Q: A lysine on one of the target's loops offers a binder both a positive charge and a long nonpolar stem. What protein does it belong to?

A: A bacterial ChrB C-terminal domain-containing protein, here facing a 75-residue helical minibinder. Every structure and binding outcome we discuss is computed, not measured.

Q: These are the sequences.

Target: MEDPGAGAHRRGGTRRVGVEGRRSGRRVTGGDAVQWVTRRQIRVNRAATAWLIRRFIDPDATFTFVEPGEVAEVERRTGAVGFDAPGARYPHKDDRGRCSFEALVQEHRPNDPALRELARIVHSADFKEGLAETPEAAGLIAISQGFPLVARDDLHTVERASFLYDALYAFLQRPRP

Starting binder: QREEIRELERELERAEKELEEDERLAKEVRRKLKNGGGKNKRILEDILEEIIEEAEDTKAYIKKLKKEIKELKSQ

The two are predicted to dock like this:
Amino acid sequence: MEDPGAGAHRRGGTRRVGVEGRRSGRRVTGGDAVQWVTRRQIRVNRAATAWLIRRFIDPDATFTFVEPGEVAEVERRTGAVGFDAPGARYPHKDDRGRCSFEALVQEHRPNDPALRELARIVHSADFKEGLAETPEAAGLIAISQGFPLVARDDLHTVERASFLYDALYAFLQRPRP
Amino acid sequence: QREEIRELERELERAEKELEEDERLAKEVRRKLKNGGGKNKRILEDILEEIIEEAEDTKAYIKKLKKEIKELKSQ
């Protein structure tokens, strides 16, 4: 793997109006750092997906939260990986009917039964399907409405919601009595 | 360039279908709320709010796609 990408993505050679001359392109790992991008004011799926990414896919993930409709453009412009947004690498619903959480679980941890169960719950909450049979999904929807009422911003939500998803995942790993 | 326009038009069609689905689901939830919602009223209101937010994201994306297609066709 060549080591070029971070330096090239920062269009710093052309001074853009409204962009400070901050350095970019610094690499910190054995490969290029991966930036992830989604729509601001995160809810159930985006919070769960951010948790999944940090716990199982990219422990050093950084997240950017952009305005509605901007995710696909930011993905193209910067090389960030977009999720749970129209036109993104991991869209709202893919060709198989999966939300972004489900797609990433299948891609990275297909053999984890607790993550499969969590994906079913997140799918139900995200698509509003099977809620009568999936009481956890209804609870997650309600809790997610509270995120903007108590969090400073979306990154704060990701940080604090990780306890919620850690707990739910641990619960799902328990054997059934 | 012509292939680029065609790709954007396909993406626009997909996004428009997604928006139609969201609008249909919102209409269904509003119907349930009009019928009182019963003990599920709070969760139905939360669901409706999320559907509206998703629709707004898709609308913004559609607007950007239409602008990009128009600009490319004018070159």
């Amino acid at each position: 793997m060549e080591d070029p990408g971070a330096g090239a993505h920062r269009r710093g050679g052309t001074r853009r109006v409204g962009v400070e001359g901050r350095r970019s392109g610094r690499r910190v790992t054995g490969g290029d750092a991966v930036q992830w991008v989604t729509r601001r004011q995160i809810r159930v799926n985006r919070a769960a997906t951010a948790w999944l990414i940090r716990r199982f896919i990219d422990p050093d993930a950084t997240f950017t939260f952009v305005e509605p409709g901007e995710v696909a453009e930011v993905e193209r412009r910067t090389g960030a990986v977009g999720f749970d947004a129209p036109g993104a690498r991991y869209p709202h619903k893919d060709d198989r009917g999966r939300c972004s959480f489900e797609a990433l679980v299948q891609e990275h941890r297909p053999n984890d039964p607790a993550l499969r169960e969590l994906a079913r719950i997140v799918h139900s909450a995200d698509f509003k399907e099977g809620l009568a049979e999936t009481p956890e999904a209804a609870g997650l929807i309600a809790i997610s409405q509270g995120f903007p009422l108590v969090a400073r911003d979306d990154l704060h939500t990701v940080e604090r919601a990780s306890f919620l998803y850690d707990a739910l995942y641990a619960f799902l790993q328990r054997p059934r009595p | 360039q012509r292939e680029e326009i065609r790709e954007l038009e396909r993406e626009l069609e997909r996004a428009e279908k997604e928006l139609e689905e969201d609008e249909r689901l919102a209409k269904e939830v509003r119907r349930k709320l009009k019928n009182g919602g019963g003990k599920n009223k709070r969760i139905l209101e939360d669901i409706l709010e999320e559907i509206i937010e998703e629709a707004e994201d898709t609308k913004a994306y559609i607007k950007k796609l239409k602008k990009e297609i128009k600009e490319l066709k004018s070159q």

How do they meet?

A: The binder's second helix runs from the target's Ile141, Gln145 and that lysine, Lys128, past Arg43 and Arg39 to the loops holding Pro68 and Pro86. Each round mutates the reference, the best binder so far.

Q: Round one is Glu53Asp/Glu54Ser. Glu53 forms a salt bridge with target Arg43, while Glu54 sits near the like-charged target Asp126. What happens?

A: It underperforms badly in silico, with no reliable pose. Aspartate may be too short for the bridge, though the serine could also matter.

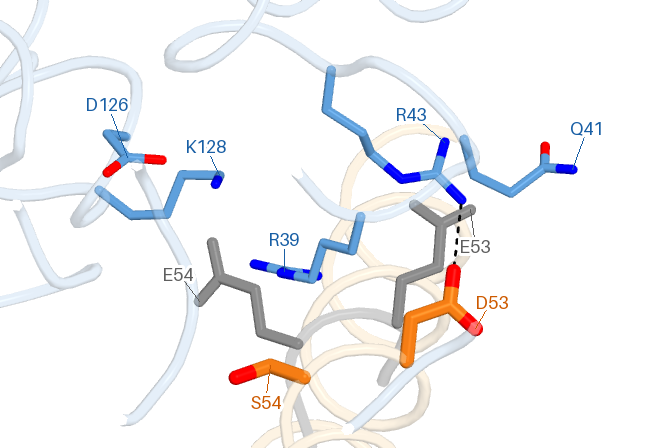
Glu53Asp/Glu54Ser near target Arg43 and Asp126, with old side chains gray, new ones orange and target residues blue. Here and below, any dashes link polar atoms that lie close in one sampled model; a bond that most other predictions lack is treated as absent in the text.

Q: Next is Glu49Gln/Glu56Lys/Tyr61Leu. Glu49 grazes target Arg43 and Gln145, Glu56 grazes Pro68, and Tyr61 rests against Ala72, Pro86 and Gly87.

A: This is expected to be a much weaker binder. No convincing complex emerges. Losing a flat ring that suits proline and glycine may hurt, as may making the binder more positive.

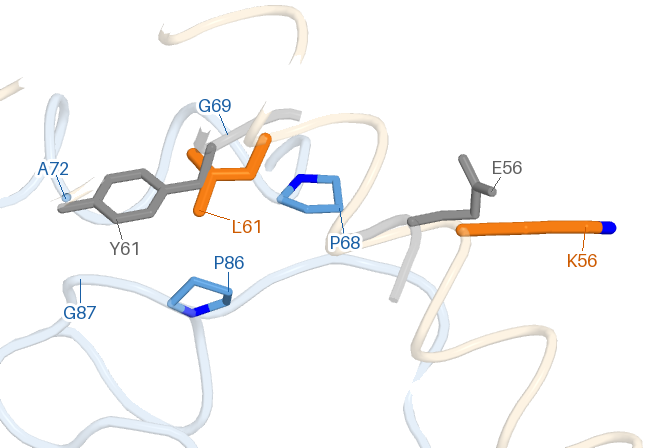
Tyr61Leu/Glu56Lys with target Pro68, Ala72, Pro86 and Gly87.

Q: And Leu25Val/Tyr61Asn/Lys64Ser? Leu25, on the first helix, has no steady partner. Lys64 lies against target Gly69 and Glu70 and pairs with Glu73.

A: It falls far below the reference in silico, and its placement is uncertain. Small polar residues probably replace neither the ring's surface nor the lysine's reach.

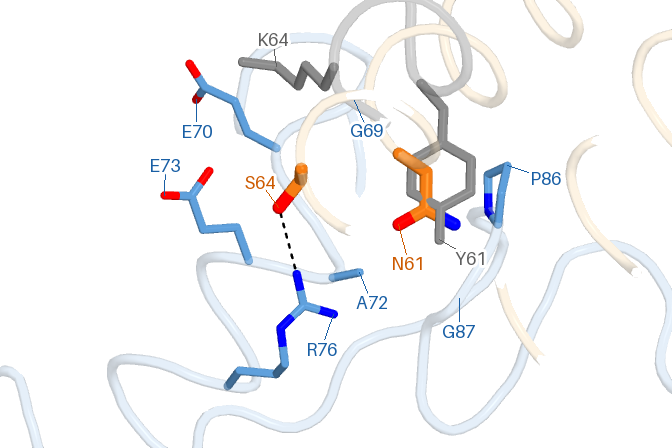
Tyr61Asn/Lys64Ser with target Glu70, Glu73, Pro86 and Gly87.

Q: Take Ile43Asp/Glu50Gln/Thr58Asn. Ile43 touches target Ile141, Glu50 pairs with Lys128 and hydrogen-bonds to Ser144, and Thr58 skims Pro86.

A: A far weaker binder is expected, with no trustworthy pose. Putting charge against a hydrophobic patch and removing it beside a lysine are both plausible causes.

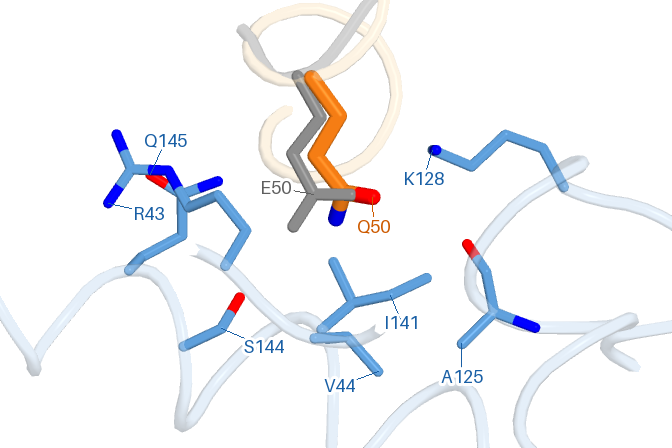
Glu50Gln laid onto the earlier design's pose, near target Lys128 and Ser144.

Q: What about Glu18Pro/Ala60Asn/Lys64Asp? Glu18 brushes target Pro86 and His92, Ala60 sits against Pro68, and Lys64 pairs with Glu73.

A: It underperforms in silico. The binder shifts, none of the new residues holds a contact, and its Asp57 loses a hydrogen bond to target Gly69. Aspartate may be repelled by the target's glutamates, and proline may disturb the first helix.

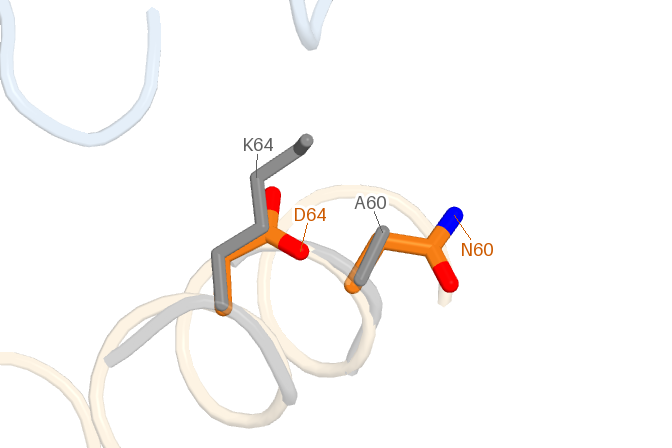
Lys64Asp/Ala60Asn, with the old binder laid onto the new pose and no target residue close enough to draw.

Q: Round six is Glu21Thr/Glu56Asp/Tyr61Trp. Glu21 has no regular contact, Glu56 just reaches target Pro68, and Tyr61 covers Pro86 and Gly87.

A: The variant underperforms by a wide margin in silico and finds no dependable pose. Aromatic character alone may not suffice at 61, although threonine and aspartate also favor helices less than glutamate does.

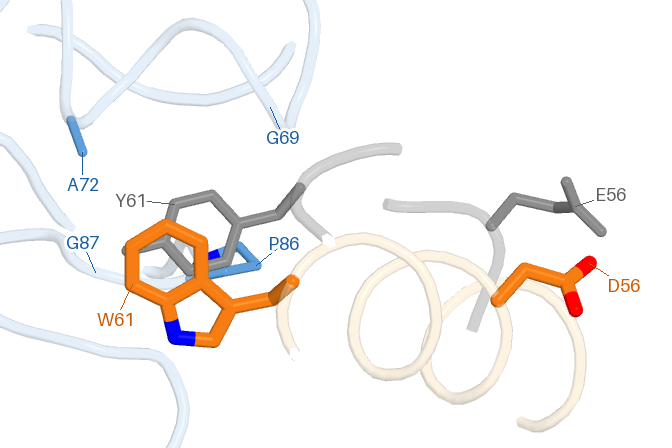
Tyr61Trp/Glu56Asp with target Ala72, Pro86 and Gly87.

Q: How does Glu11Ile/Glu49Asp/Glu53Ala fare? Glu11 grazes target Gly87, Glu49 grazes Arg43 and Gln145, and Glu53 bridges to Arg43.

A: It is expected to bind much more weakly. Ile11 and Asp49 make no steady contact, and Ala53 hardly reaches the arginine. The lost bridge seems the likeliest cause, and a new one from binder Glu21 to target Lys93 does not compensate.

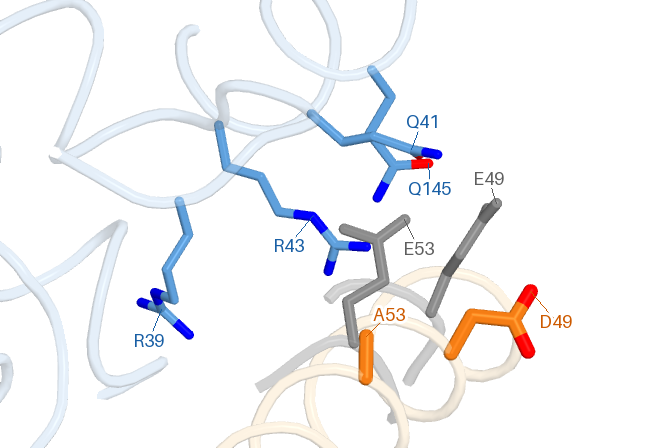
Glu53Ala/Glu49Asp near target Arg43 and Gln145.

Q: Consider Ile47Leu/Glu53Arg/Ala60Tyr. Ile47 leans on target Lys128, Glu53 pairs with Arg43, and Ala60 meets Pro68.

A: The prediction is a weaker binder, in a shifted pose. Leu47 keeps its contact, Tyr60 meets target Gly69, and Arg53 hydrogen-bonds to Gln41 but faces the like-charged Arg43. Repulsion or added bulk could explain the shift.

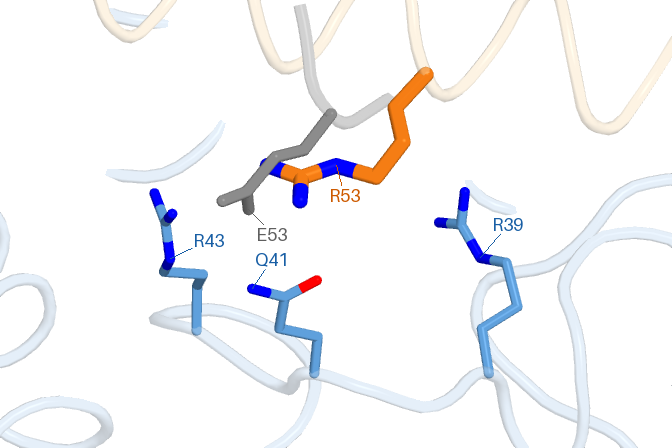
Glu53Arg with target Arg39, Gln41 and Arg43.

Q: Then Glu18Ala/Glu53Arg/Tyr61His, altering the light touch on target Pro86 and His92, the Arg43 bridge and the ring over Gly87?

A: In silico it underperforms severely, without a credible pose. Charge reversal and a smaller, more polar ring may both contribute.

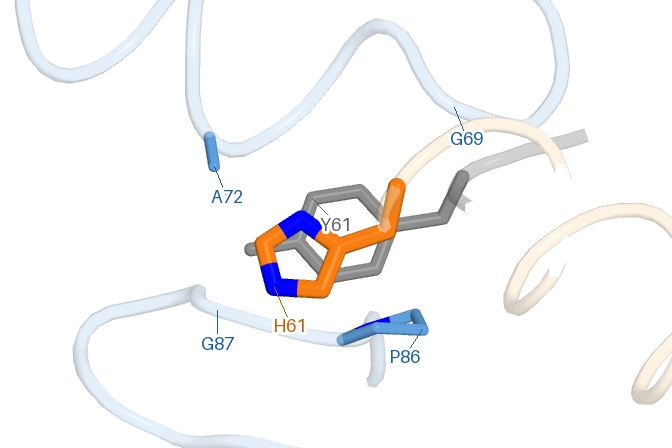
Tyr61His with target Ala72, Pro86 and Gly87.

Q: Round ten is Glu49Leu/Lys64His. Glu49 lightly touches target Arg43 and Gln145, and Lys64 spans Gly69, Glu70 and Glu73.

A: Expect a weaker binder. Leu49 has no steady partner, and His64 only skims Glu73. Like serine and aspartate, histidine lacks the length and dependable positive charge this acidic patch seems to prefer.

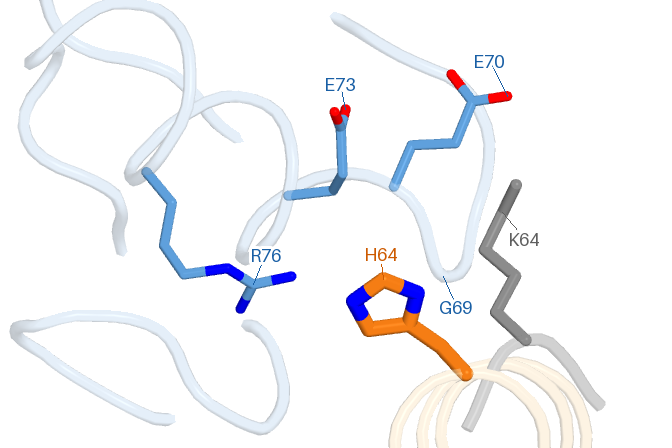
Lys64His with target Gly69, Glu70 and Glu73.

Q: And Glu18Phe/Glu50Asp? Glu18 brushes target Pro86 and His92, while Glu50 lies along Lys128, pairs with it and bonds to Ser144.

A: This pair underperforms in silico. Phe18 finds no lasting contact. Asp50 bridges to target Arg43 and Lys128 but loses the packing and the Ser144 bond, so charge alone may not be enough.

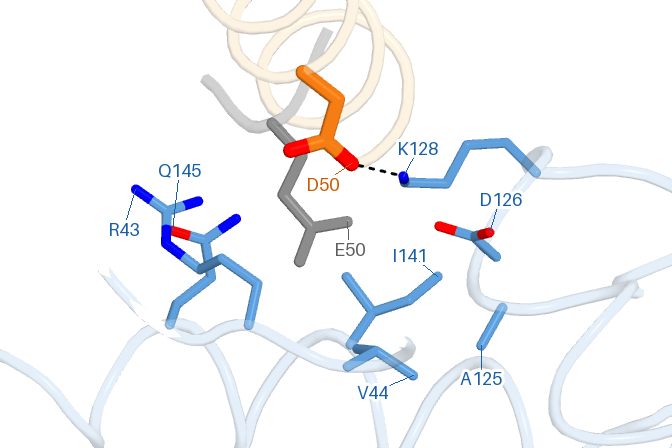
Glu50Asp with target Arg43 and Lys128.

Q: Now Asp46Glu/Glu50Asp/Tyr61Ile. Asp46 rests on target Gln145 with a backbone hydrogen bond, Glu50 holds Lys128, and Tyr61 covers Ala72, Pro86 and Gly87.

A: It too is expected to be a weaker binder. Glu46 loses the hydrogen bond, Asp50 pairs with target Arg43 and Lys128, and Ile61 touches Pro68 and Pro86. The binder's Asp57 and Ala60 lose contacts, suggesting this stretch sits less snugly.

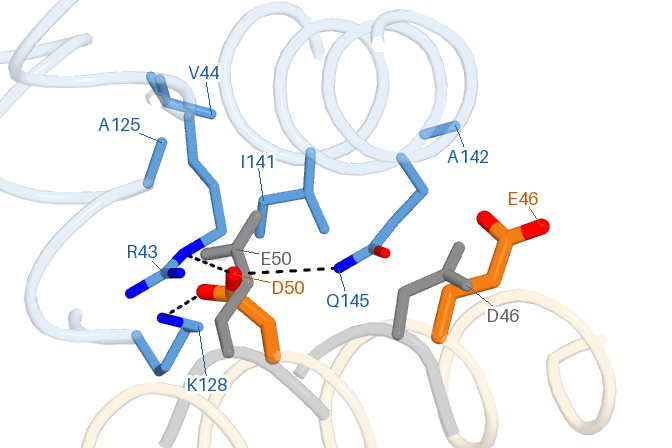
Glu50Asp/Asp46Glu with target Arg43, Lys128 and Gln145.

Q: What of Glu50Gln/Ile51Leu? Glu50 pairs with target Lys128, and Ile51 has no steady target contact.

A: It underperforms the reference in silico. The pose moves, and Gln50 touches target Arg43 and keeps only a hydrogen bond to Lys128. Leu51 still has no partner. Together with the aspartate variants, this suggests position 50 needs both length and charge.

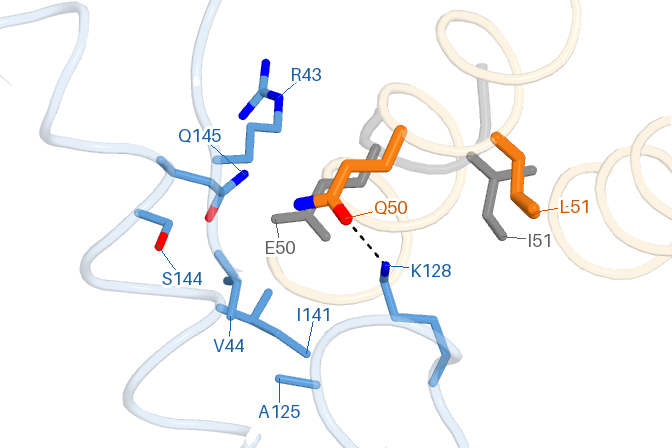
Glu50Gln/Ile51Leu with target Arg43, Lys128 and Ser144.

Q: Round fourteen is Asp46Ala/Thr58Tyr. Asp46 contacts target Gln145, and Thr58 hardly reaches Pro86.

A: It outperforms in silico and becomes the reference. Ala46 still rests on Gln145, without the hydrogen bond, while Tyr58 lies against target Pro86 and His92. Binder Glu18 also gains a bridge to target Lys93. The ring may fill empty space and alanine may steady the helix, but their effects cannot be separated.

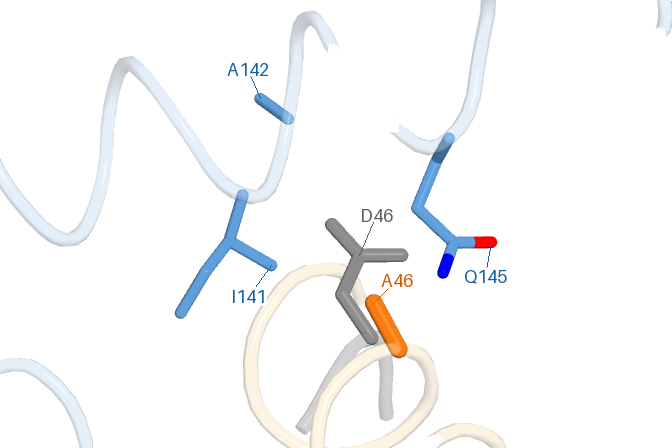
Asp46Ala with target Ile141, Ala142 and Gln145.

Q: On that background comes Glu18Phe/Ile47Met/Glu68Arg. Glu18 now pairs with target Lys93, Ile47 touches Lys128, Leu131 and Ile141, and Glu68 grazes Arg76.

A: A stronger binder is expected, and all three mutations carry forward. Phe18 lies against Lys93, Met47 keeps Lys128 and Leu131, and Arg68 has no steady partner. Binder Arg14 gains a bridge to target Asp95. The contacts do not clearly explain the gain, and since Phe18 found no partner in round eleven, its value may depend on context.

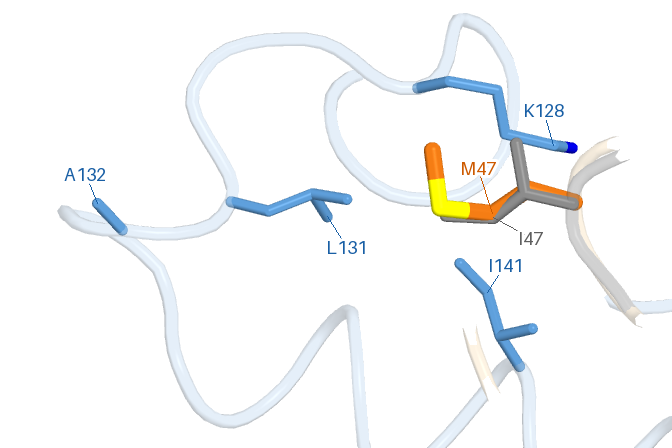
Ile47Met with target Lys128, Leu131 and Ile141.

Q: Next, Ile43Met/Glu49Ser. In this reference, Ile43 touches target Ala142 and Glu49 bridges to Arg43.

A: It performs about the same in silico, so the reference stays. Met43 meets target Ala138 and Ile141, and Ser49 only brushes Gln145. That bridge looks dispensable, perhaps because binder Glu53 also serves the arginine.

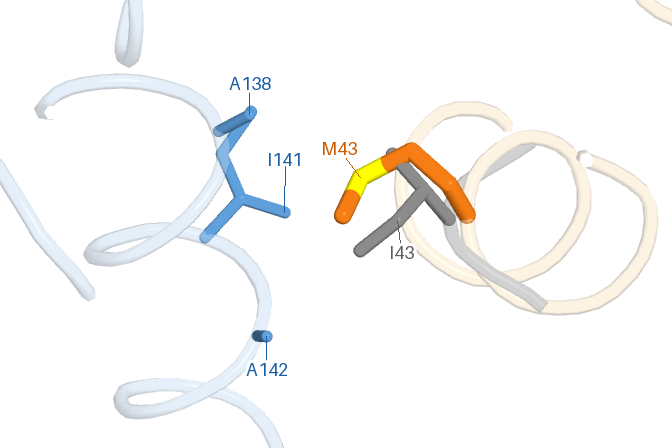
Ile43Met with target Ala138, Ile141 and Ala142.

Q: And Glu11Pro/Ile43Thr/Asp57Gly? Glu11 skims target Gly87 and Ile43 touches Ala142. Asp57 nestles against Pro68 and Pro86, pairs with Arg39 and hydrogen-bonds to Gly69's backbone.

A: This is expected to be a far weaker binder. Pro11 and Thr43 hold no contacts, and Gly57 merely grazes Pro86. Losing the aspartate's network probably matters, though proline and glycine can also destabilize helices.

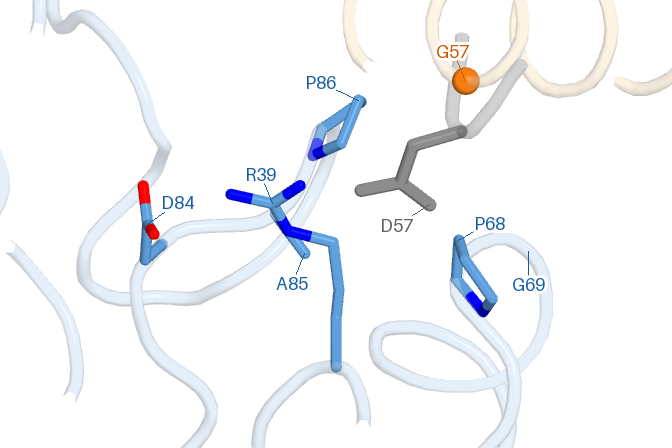
Asp57Gly with target Arg39, Pro68, Gly69 and Pro86.

Q: Round eighteen is Glu21Arg/Ile43Leu/Glu54Ile. Glu21 pairs with target Lys93, Ile43 touches Ala142, and Glu54 rests on His92 near Asp126.

A: It roughly matches the reference in silico and is not kept. Arg21 faces the like-charged Lys93, Leu43 meets target Ala138 and Ile141, and Ile54 keeps His92. Binder Arg14 loses its bridge. Relieving one repulsion while creating another may cancel out.

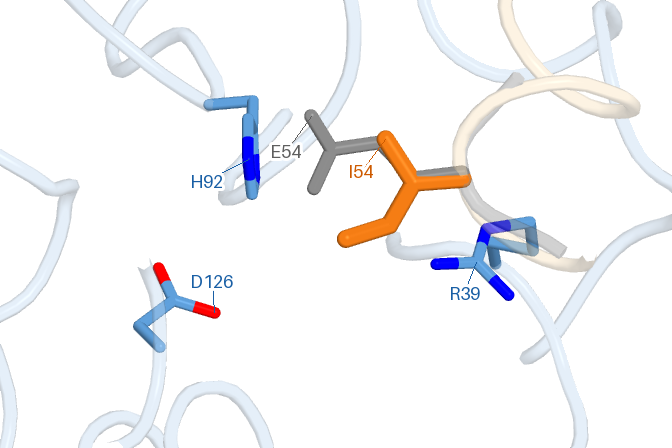
Glu54Ile with target Arg39, His92 and Asp126.

Q: Which design is best overall?

A: The one from round fifteen, carrying Glu18Phe/Asp46Ala/Ile47Met/Thr58Tyr/Glu68Arg. It is expected to be a far stronger binder than the start, and its interface is predicted with confidence.

Final binder: QREEIRELERELERAEKFLEEDERLAKEVRRKLKNGGGKNKRILEAMLEEIIEEAEDYKAYIKKLKKRIKELKSQ

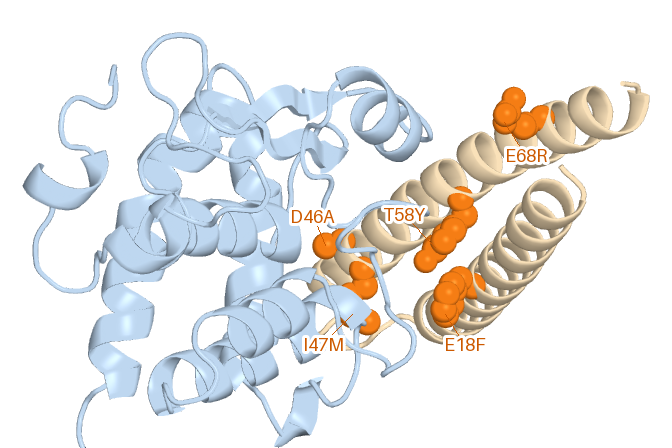
The whole final complex, with the target pale blue, the binder pale orange and side chains that differ from the start as orange spheres.

Q: What does this target want from a binder?

A: The predictions favor an acidic core on the second helix: Glu50 for target Lys128, Glu53 for Arg43, and Asp57 for Arg39 and Gly69's backbone. Further along, they favor a small Ala60 against target Pro68, Tyr61 over Pro86 and Gly87, and a long, positive Lys64 for Glu73.

The best model adds Tyr58 against target Pro86, Ala46 against Gln145, Met47 against Lys128 and Leu131, and Phe18 against Lys93. Binder position 43 accepts isoleucine, leucine or methionine, while 49 and 54 allow some variation.

Because mutations come in groups, each preference is an inference. Still, the predictions argue against shortening, neutralizing or reversing the core acids, replacing Tyr61 or Lys64, putting polar residues at 43, or placing proline or glycine within the helices.